A helical tyrosine, met by both the first and third heavy-chain loops of an antibody Fv, marks the site on this target, a BON domain-containing protein from Planctomycetia. All structures and binding outcomes here are computed predictions, and none comes from an assay.

Target sequence: MNACDIFTTEPTTVLTSSPLPQLRRLSVTTTDHEVVITGRVTSYYMKQLAQESIRSVLGTRRLLNHVEVCPN

Starting antibody: VH: QITLKESGPTLVKPTQTLTLTCTFSGFSLSTVLIDVSWIRQPPGKALEWLASINSNDDKANNPSLKSRLTVTKDTSKNQVVLTMTNMDPVDTATYYCARDRASIYTPAFTDVWGQGTLVTVSS VL: DIQMTQSPSSLSTSVGDRVTITCRASQGIDDDLAWYQQKPGKAPKLLIYAASSLQSGVASRFSGSGSGTDFTFTISSLQPEDVATYFCQQSFTDQLTFGQGTKLEIK

The predicted pose of the binder on its target:
Amino acid sequence: MNACDIFTTEPTTVLTSSPLPQLRRLSVTTTDHEVVITGRVTSYYMKQLAQESIRSVLGTRRLLNHVEVCPN
Amino acid sequence: QITLKESGPTLVKPTQTLTLTCTFSGFSLSTVLIDVSWIRQPPGKALEWLASINSNDDKANNPSLKSRLTVTKDTSKNQVVLTMTNMDPVDTATYYCARDRASIYTPAFTDVWGQGTLVTVSS
Amino acid sequence: DIQMTQSPSSLSTSVGDRVTITCRASQGIDDDLAWYQQKPGKAPKLLIYAASSLQSGVASRFSGSGSGTDFTFTISSLQPEDVATYFCQQSFTDQLTFGQGTKLEIK
């Protein structure tokens, strides 16, 4: 396991280290059972990208994608 | 090999409703980060995006065309259907369906286009 | 909506010349911009995505740069087969918008 793999294993860290600026500004709330993403993006693509970026680090928790799509 | 093909009427009278079907192969609309879009181009003019639909049934319509547009999908048939009401001669254009995609590293882009179908609106 | 202002509207130049086309977005769009080539009677072909990434199978004489609002497309040495219309497209919002196009001809 390299340092990048360790660094990116938490949902919040995955988003804050994303190369996509809109994902870096999203908020994540994590409990034992859920991961909740909140914030605003400008497209349904970015909303899907947020959830797909963290899918591999969810473990057994369920994902609630509460990101709002606001084209501004 | 990824392909998309538009089908439907090529001649429509003013006020009629246009229904176009996009039939595609080589990908599924059940795949996340994949859209199908409808885009038109009047002869000699710029491209105009009309509508898009993704795997979550999220839909976007061009606001300048407001409620004239409906987009639906049938994932099992690999089809997306565009309905456009109250056609007018200014709507004469080549209509394309196209695949949009993204990855977790890149923003969206339109990577594969259908050949297009010319729809003429005249009396 | 986001307006894409493309310039010039047409350009006539010689084989081997450097070609530069610009797009300006009416608001910041990060690097969510693509460039397309369209030949008469054909659908557009993707050349550049994410402002500067070259699509697979596209010749290296094509390049893109910029971020935010100002974007540039370059052909380093014009070839006869590059006669076409070129469009930019933003994908920052779901309301995809295109530039009006630049018709490129050989003098």

Numbering runs sequentially along each chain. That tyrosine is target Y45, which initially touches heavy-chain D35, D100, A102 and A108. Further along the helix, target Q48, L49 and E52 meet heavy-chain L33, while the light chain reaches target P21, Q22, T42 to Y44, and P71. Each design mutates the template, meaning the best design so far.

## Design 1

Problem: What do heavy-chain L33Y and N54L do alongside light-chain F92T?

Solution: They bring a large predicted loss. In the template, heavy-chain L33 lies against target Q48, L49 and E52, heavy-chain N54 grazes Y44 and Q48, and light-chain F92 covers Q22 and T42. The mutant cannot be placed reliably, so crowding by the tyrosine and removal of the phenyl ring are only possible causes.

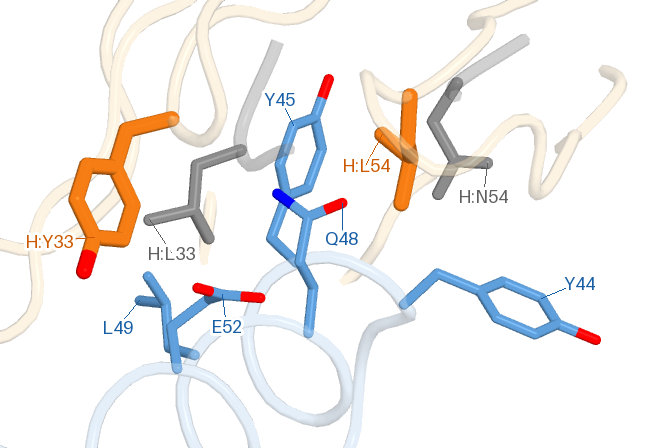
Heavy-chain L33Y and N54L, old side chains gray and new ones orange, with target Y44, Q48, L49 and E52 in blue. These views use one predicted model apiece and draw its polar contacts as dashes; the text follows the consensus of the predictions, so the two can differ.

## Design 2

Problem: How do heavy-chain R101I and T106M fare in CDR-H3?

Solution: The design ranks lower. Isoleucine gives up arginine's faint contact with target Y45, and methionine only brushes target L20 and L49, as threonine does. The added hydrophobic surface finds no new packing, but these small differences do not clearly explain the loss.

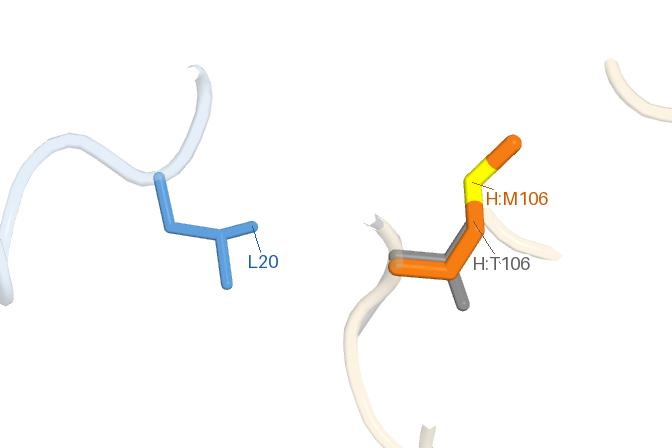
Heavy-chain T106M with target L20.

## Design 3

Problem: What follows from heavy-chain L33F and N54S?

Solution: The result is far inferior by the score. Phenylalanine still meets target L49 and E52 but loses the packing and backbone hydrogen bond at Q48, and serine skims only target Y44. Heavy-chain D35 gains a hydrogen bond to Y44, yet heavy-chain D100 and A102 stop packing against target Y45 and L49, respectively. The ring may shift how the loops sit on the helix.

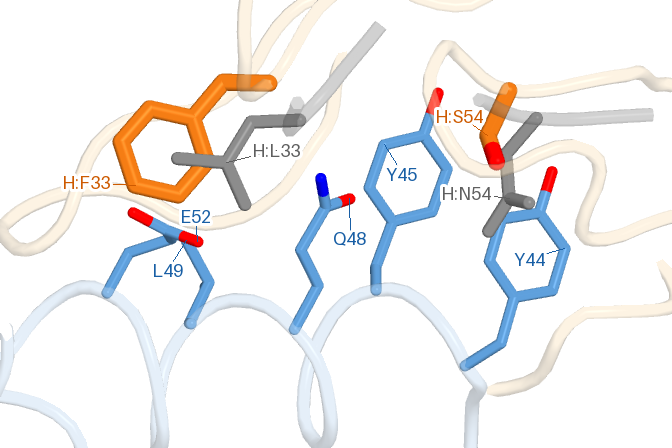
Heavy-chain L33F and N54S with target Y44, Q48, L49 and E52.

## Design 4

Problem: Where do heavy-chain L33G, D35H and N54S leave the ranking?

Solution: It is about unchanged, and the template stays. Glycine sheds leucine's packing but keeps the backbone hydrogen bond to target Q48, which needs no side chain. Histidine takes aspartate's place against target Y45, and serine remains peripheral. Heavy-chain A102 leaves target L49, while a new hydrogen bond from heavy-chain N56 to Q48 may offset the lost packing.

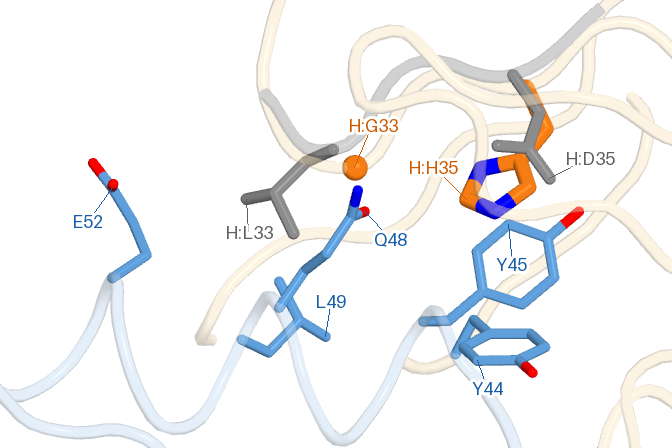
Heavy-chain L33G and D35H with target Y45, Q48, L49 and E52.

## Design 5

Problem: What happens with heavy-chain V32K, N56G and D100V?

Solution: This design ranks far lower. Despite its opposite charge, lysine only grazes target E52, where the original valine packs. Glycine drops a slight contact with target Q48. Heavy-chain V100 rests against target Y45 without the earlier backbone hydrogen bond, so the hold on the helix seems to loosen in several places.

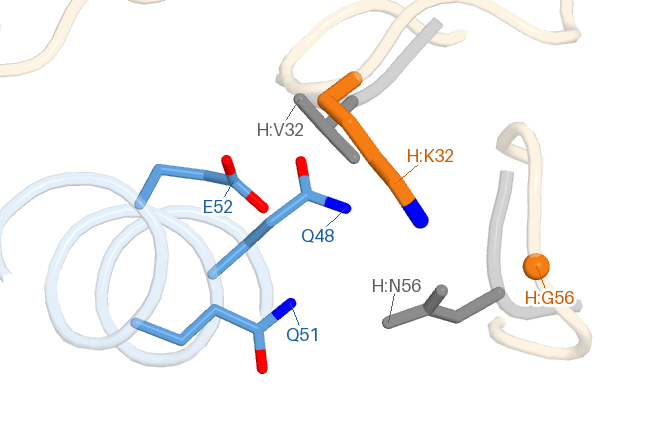
Heavy-chain V32K and N56G with target Q48, Q51 and E52.

## Design 6

Problem: How does heavy-chain R101M combine with light-chain D30G?

Solution: The predicted loss is large. The mutations remove an arginine that skims target Y45 and a CDR-L1 aspartate resting on target P21. No dependable binding arrangement emerges, so the contacts cannot identify the cause.

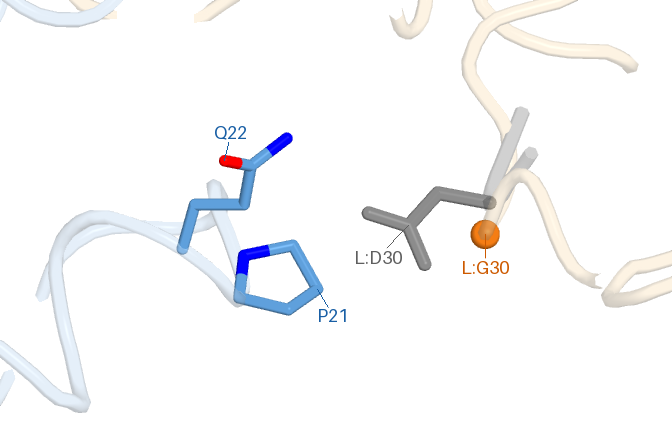
Light-chain D30G with target P21 and Q22.

## Design 7

Problem: What comes of heavy-chain L33Y with light-chain D32Q and F92S?

Solution: By the score, it is far inferior, and its placement is uncertain. The template's light-chain D32 hardly reaches target Q22 and M46. Likelier causes are therefore the replacement of leucine on the helix and of the aromatic ring over target Q22 and T42.

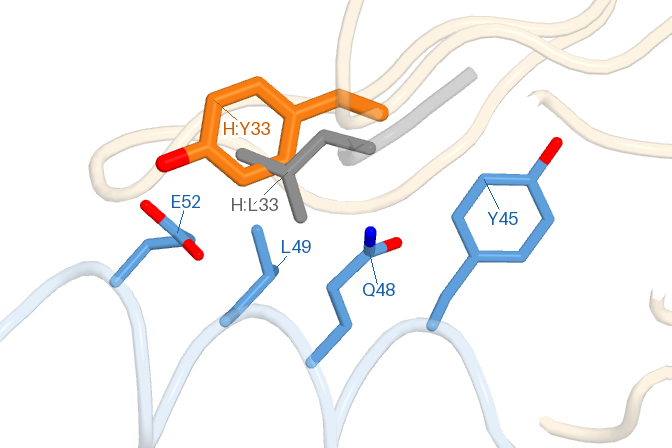
Heavy-chain L33Y with target Y45, Q48, L49 and E52.

## Design 8

Problem: What do light-chain F92Y and T93V do in CDR-L3?

Solution: They yield a predicted gain, and both enter the template. Tyrosine preserves the packing against target Q22 and T42 and the backbone hydrogen bond to T42. Valine, like threonine, touches target P71. The partners are unchanged, so the reason is uncertain: tyrosine's hydroxyl may suit its polar surroundings, and valine's extra methyl may suit the nonpolar proline ring.

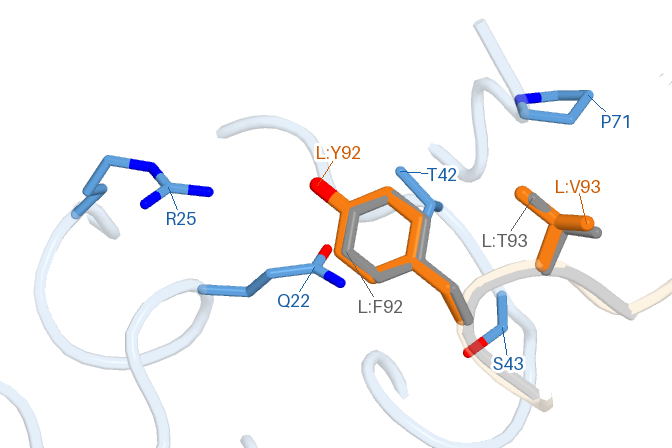
Light-chain F92Y and T93V with target Q22, T42 and P71.

## Design 9

Problem: How does the template respond to heavy-chain L33F and D100G?

Solution: The mutant ranks far lower. Phenylalanine keeps leucine's contacts this time. Glycine retains the backbone hydrogen bond to target Y45 but has no side chain to pack there, and heavy-chain I104 parts from target S53. Thinner packing and a more flexible CDR-H3 could both contribute.

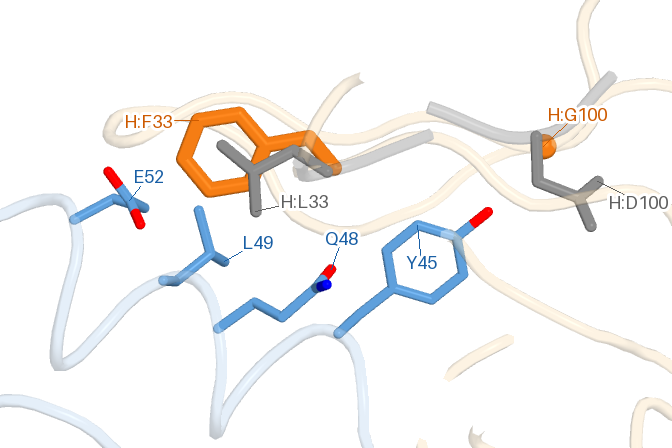
Heavy-chain L33F and D100G with target Y45, Q48, L49 and E52.

## Design 10

Problem: What is the effect of heavy-chain D100T and Y105G?

Solution: The design is superior by the score and becomes the template. Threonine packs against target Y45 without aspartate's backbone hydrogen bond. Glycine gives up tyrosine's packing on target P19, merely brushing P19 and L20. Heavy-chain A102 and I104 also lose their packing against target Y45 and S53, respectively. These losses do not explain the gain, although removing a charge beside Y45 or relaxing the loop might.

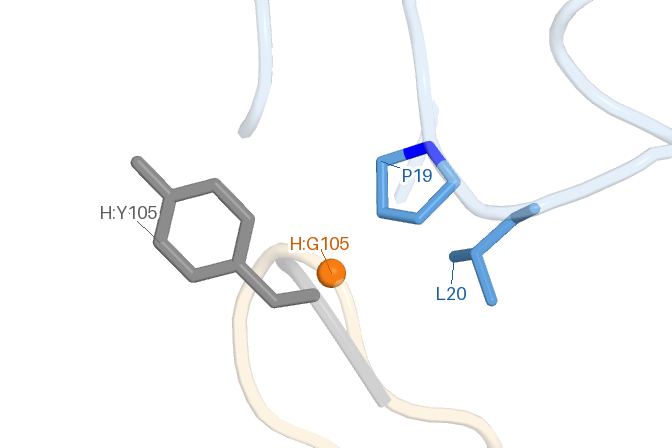
Heavy-chain Y105G with target P19 and L20.

## Design 11

Problem: How do heavy-chain L33M and light-chain Y92H fare together?

Solution: A large predicted loss follows. Methionine reproduces leucine's contacts with target Q48, L49 and E52, though its flexible chain may cost more to hold still. The smaller histidine ring keeps target T42 but no longer covers Q22. Either mutation could be responsible.

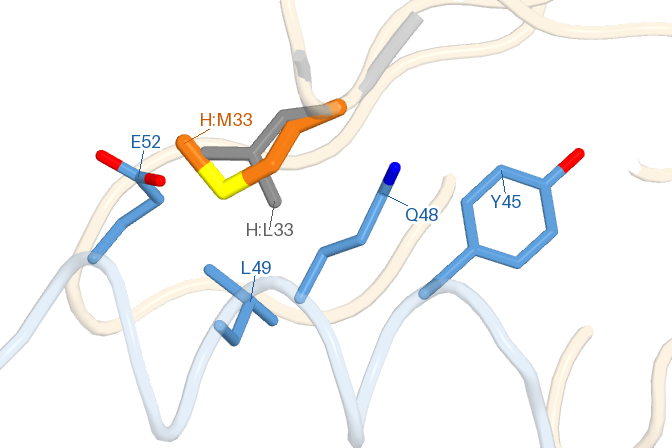
Heavy-chain L33M with target Y45, Q48, L49 and E52.

## Design 12

Problem: What do heavy-chain V32Y and D35M do in CDR-H1?

Solution: They make the design far inferior by the score. Tyrosine lies against target E52, as valine does. In the current template, heavy-chain D35 both packs against and hydrogen-bonds to target Y45, whereas methionine makes no lasting target contact. Losing that polar partner for Y45 is a plausible cause.

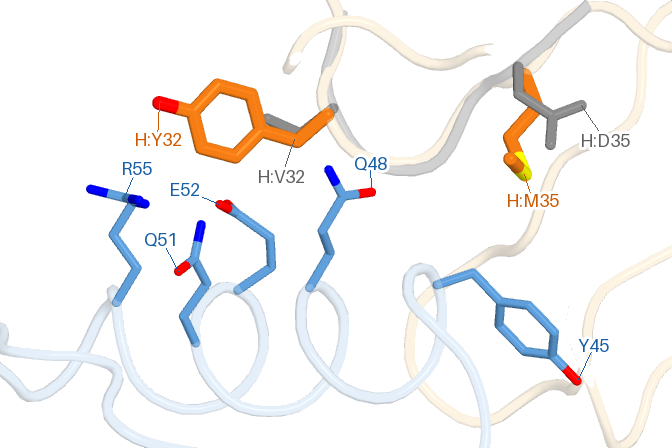
Heavy-chain V32Y and D35M with target Y45, Q48 and E52.

## Design 13

Problem: What results from heavy-chain T100P with light-chain Y92F and V93N?

Solution: The combination ranks far lower and gives no trustworthy pose. The replaced residues meet target Y45, Q22 and T42, and P71, in that order. Phenylalanine is accommodated in the starting antibody, so suspicion falls more on proline constraining CDR-H3 or on polar asparagine facing P71.

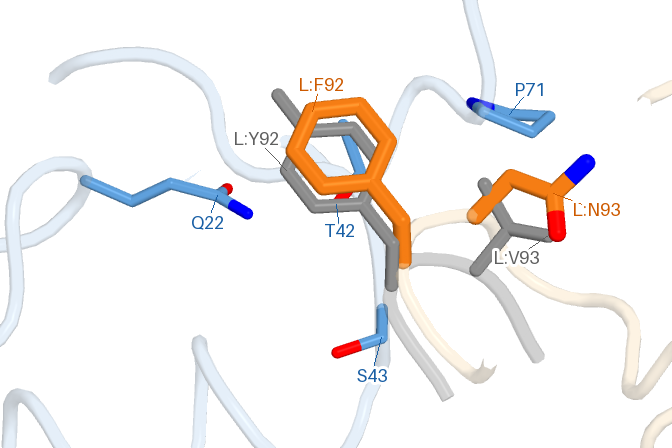
Light-chain Y92F and V93N, laid onto the earlier design's pose, with target Q22, T42 and P71.

## Design 14

Problem: How do heavy-chain V32P and D35S combine with light-chain S91T?

Solution: The design ranks higher, and all three mutations pass into the template. Proline keeps valine's contact with target E52 and may stiffen CDR-H1. Heavy-chain S35 preserves the hydrogen bond and packing at target Y45 without a charge, perhaps making burial easier. Light-chain T91 just reaches target S43, where serine has no stable contact. Their separate contributions are unknown.

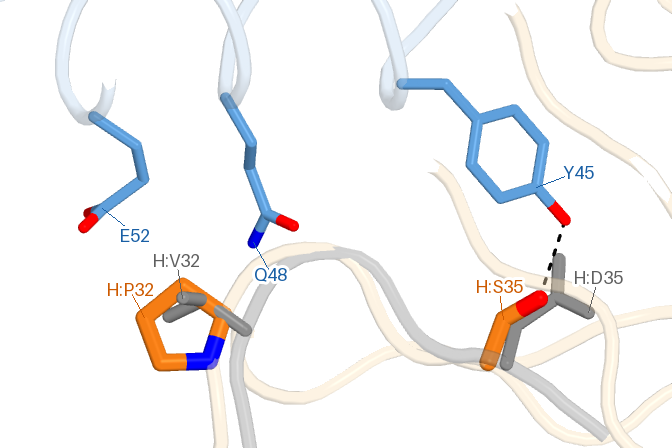
Heavy-chain V32P and D35S with target Y45, Q48 and E52.

## Design 15

Problem: What happens with heavy-chain P32N, T100F and S103L?

Solution: There is a predicted loss. Asparagine keeps the packing at target E52, adds a hydrogen bond to it and also meets Q48. Phenylalanine stays on target Y45, and leucine, like serine, only skims target L49. The contacts do not account for the decline, which may reflect lost rigidity or added bulk.

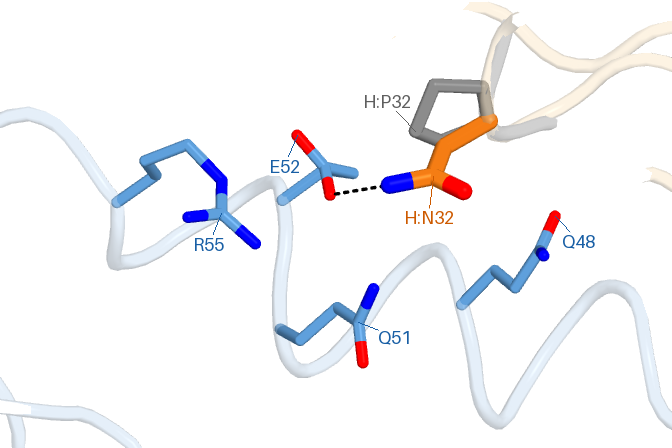
Heavy-chain P32N with target Q48, Q51, E52 and R55.

## Design 16

Problem: How do light-chain D30W and D32Y fare in CDR-L1?

Solution: The pair is inferior by the score. Tryptophan extends the contact at target P21 to Q22. Tyrosine turns glancing contacts into a hydrogen bond to Q22 and packing against target M46. However, light-chain Y92 loses Q22, suggesting that the new rings compete with an existing interaction.

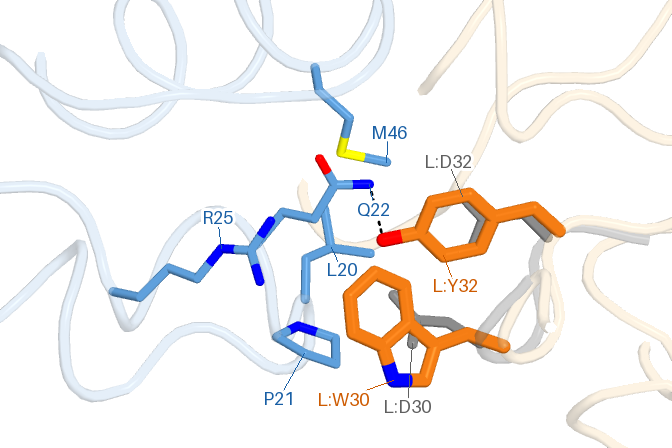
Light-chain D30W and D32Y with target P21, Q22 and M46.

## Design 17

Problem: What follows from heavy-chain S52F and S103G with light-chain Y92P?

Solution: The outcome is a large predicted loss. Phenylalanine trades serine's faint touch on target Y45 for packing against Y44, glycine still grazes target L49, and heavy-chain N56 gains a hydrogen bond to target Q48. Proline, which has neither an aromatic ring nor a backbone NH, loses target Q22 and the hydrogen bond to T42. Light-chain D30 and V93 also release target P21 and P71, so light-chain disruption probably outweighs the additions.

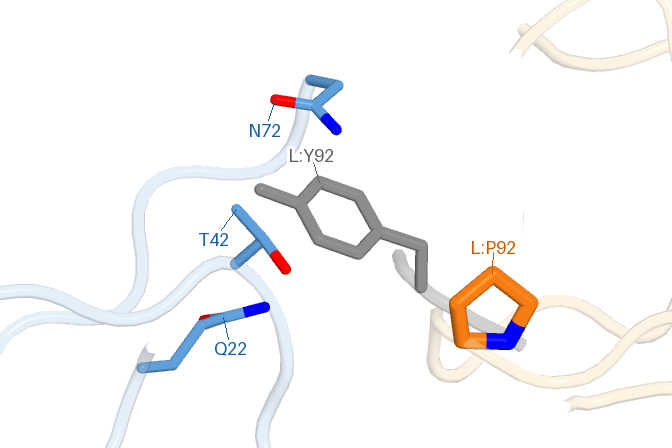
Light-chain Y92P with target Q22, T42 and N72.

## Design 18

Problem: What is the effect of heavy-chain G105V and T106L?

Solution: The design ranks far lower. Valine restores packing against target P19, while leucine, like threonine, scarcely reaches target L20 and L49. The contacts offer no explanation, though this part of CDR-H3 may need glycine's backbone freedom or less bulk.

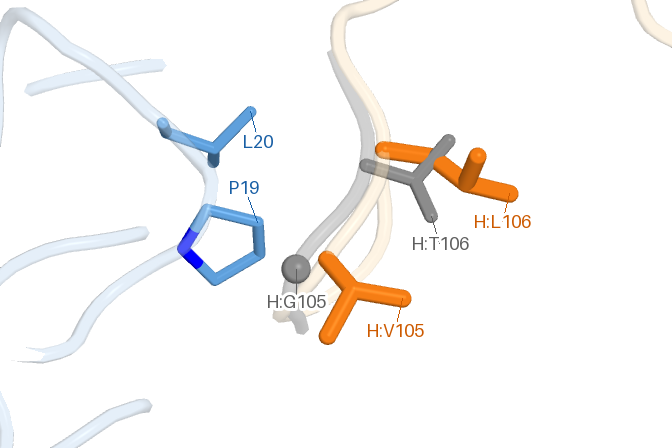
Heavy-chain G105V and T106L with target P19 and L20.

## The resulting antibody

Design 14 is the best overall, ranking far higher than the start, with a confidently predicted interface. It carries heavy-chain V32P, D35S, D100T and Y105G, and light-chain S91T, F92Y and T93V.

Final sequence: VH: QITLKESGPTLVKPTQTLTLTCTFSGFSLSTPLISVSWIRQPPGKALEWLASINSNDDKANNPSLKSRLTVTKDTSKNQVVLTMTNMDPVDTATYYCARTRASIGTPAFTDVWGQGTLVTVSS VL: DIQMTQSPSSLSTSVGDRVTITCRASQGIDDDLAWYQQKPGKAPKLLIYAASSLQSGVASRFSGSGSGTDFTFTISSLQPEDVATYFCQQTYVDQLTFGQGTKLEIK

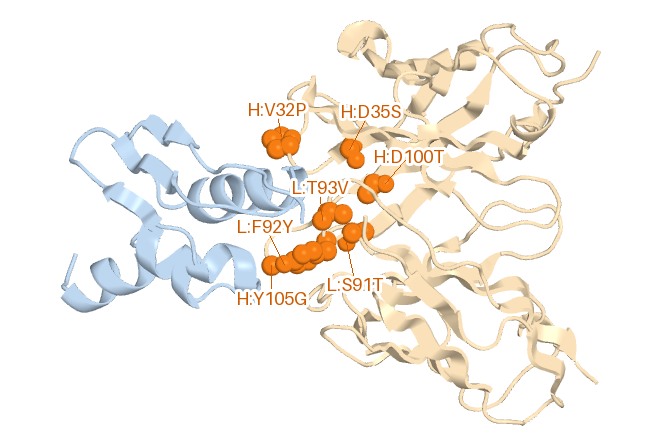
The final complex, target pale blue and antibody pale orange, with side chains that differ from the start as orange spheres.

## What the target wants

Because the mutations come in groups, preferences at single positions are inferences. Around target Y45, the predictions favor small, uncharged side chains: heavy-chain S35 for hydrogen bonding and packing, with heavy-chain T100 and A108 alongside. Along the helix, they favor compact nonpolar residues, with heavy-chain P32, L33, A102 and I104 covering target Q48, L49 and E52. Heavy-chain S55 and the L33 backbone supply hydrogen bonds to Q48, and glycine appears to suit heavy-chain position 105.

On the light-chain side, the predictions favor a six-membered aromatic ring at 92 that spans target Q22 and T42, with its backbone bonded to T42, and a small hydrophobic residue at 93 against target P71. Light-chain D30 remains on target P21, while light-chain D94 and heavy-chain D58 hold target Y44.

The predictions disfavor designs with aromatics or methionine at heavy-chain 33, methionine at heavy-chain 35, or threonine, serine, histidine or proline at light-chain 92. Extra contacts from larger side chains repeatedly accompany lower rankings, so the favored approach is to keep the central contacts and refine the chemistry of the residues making them.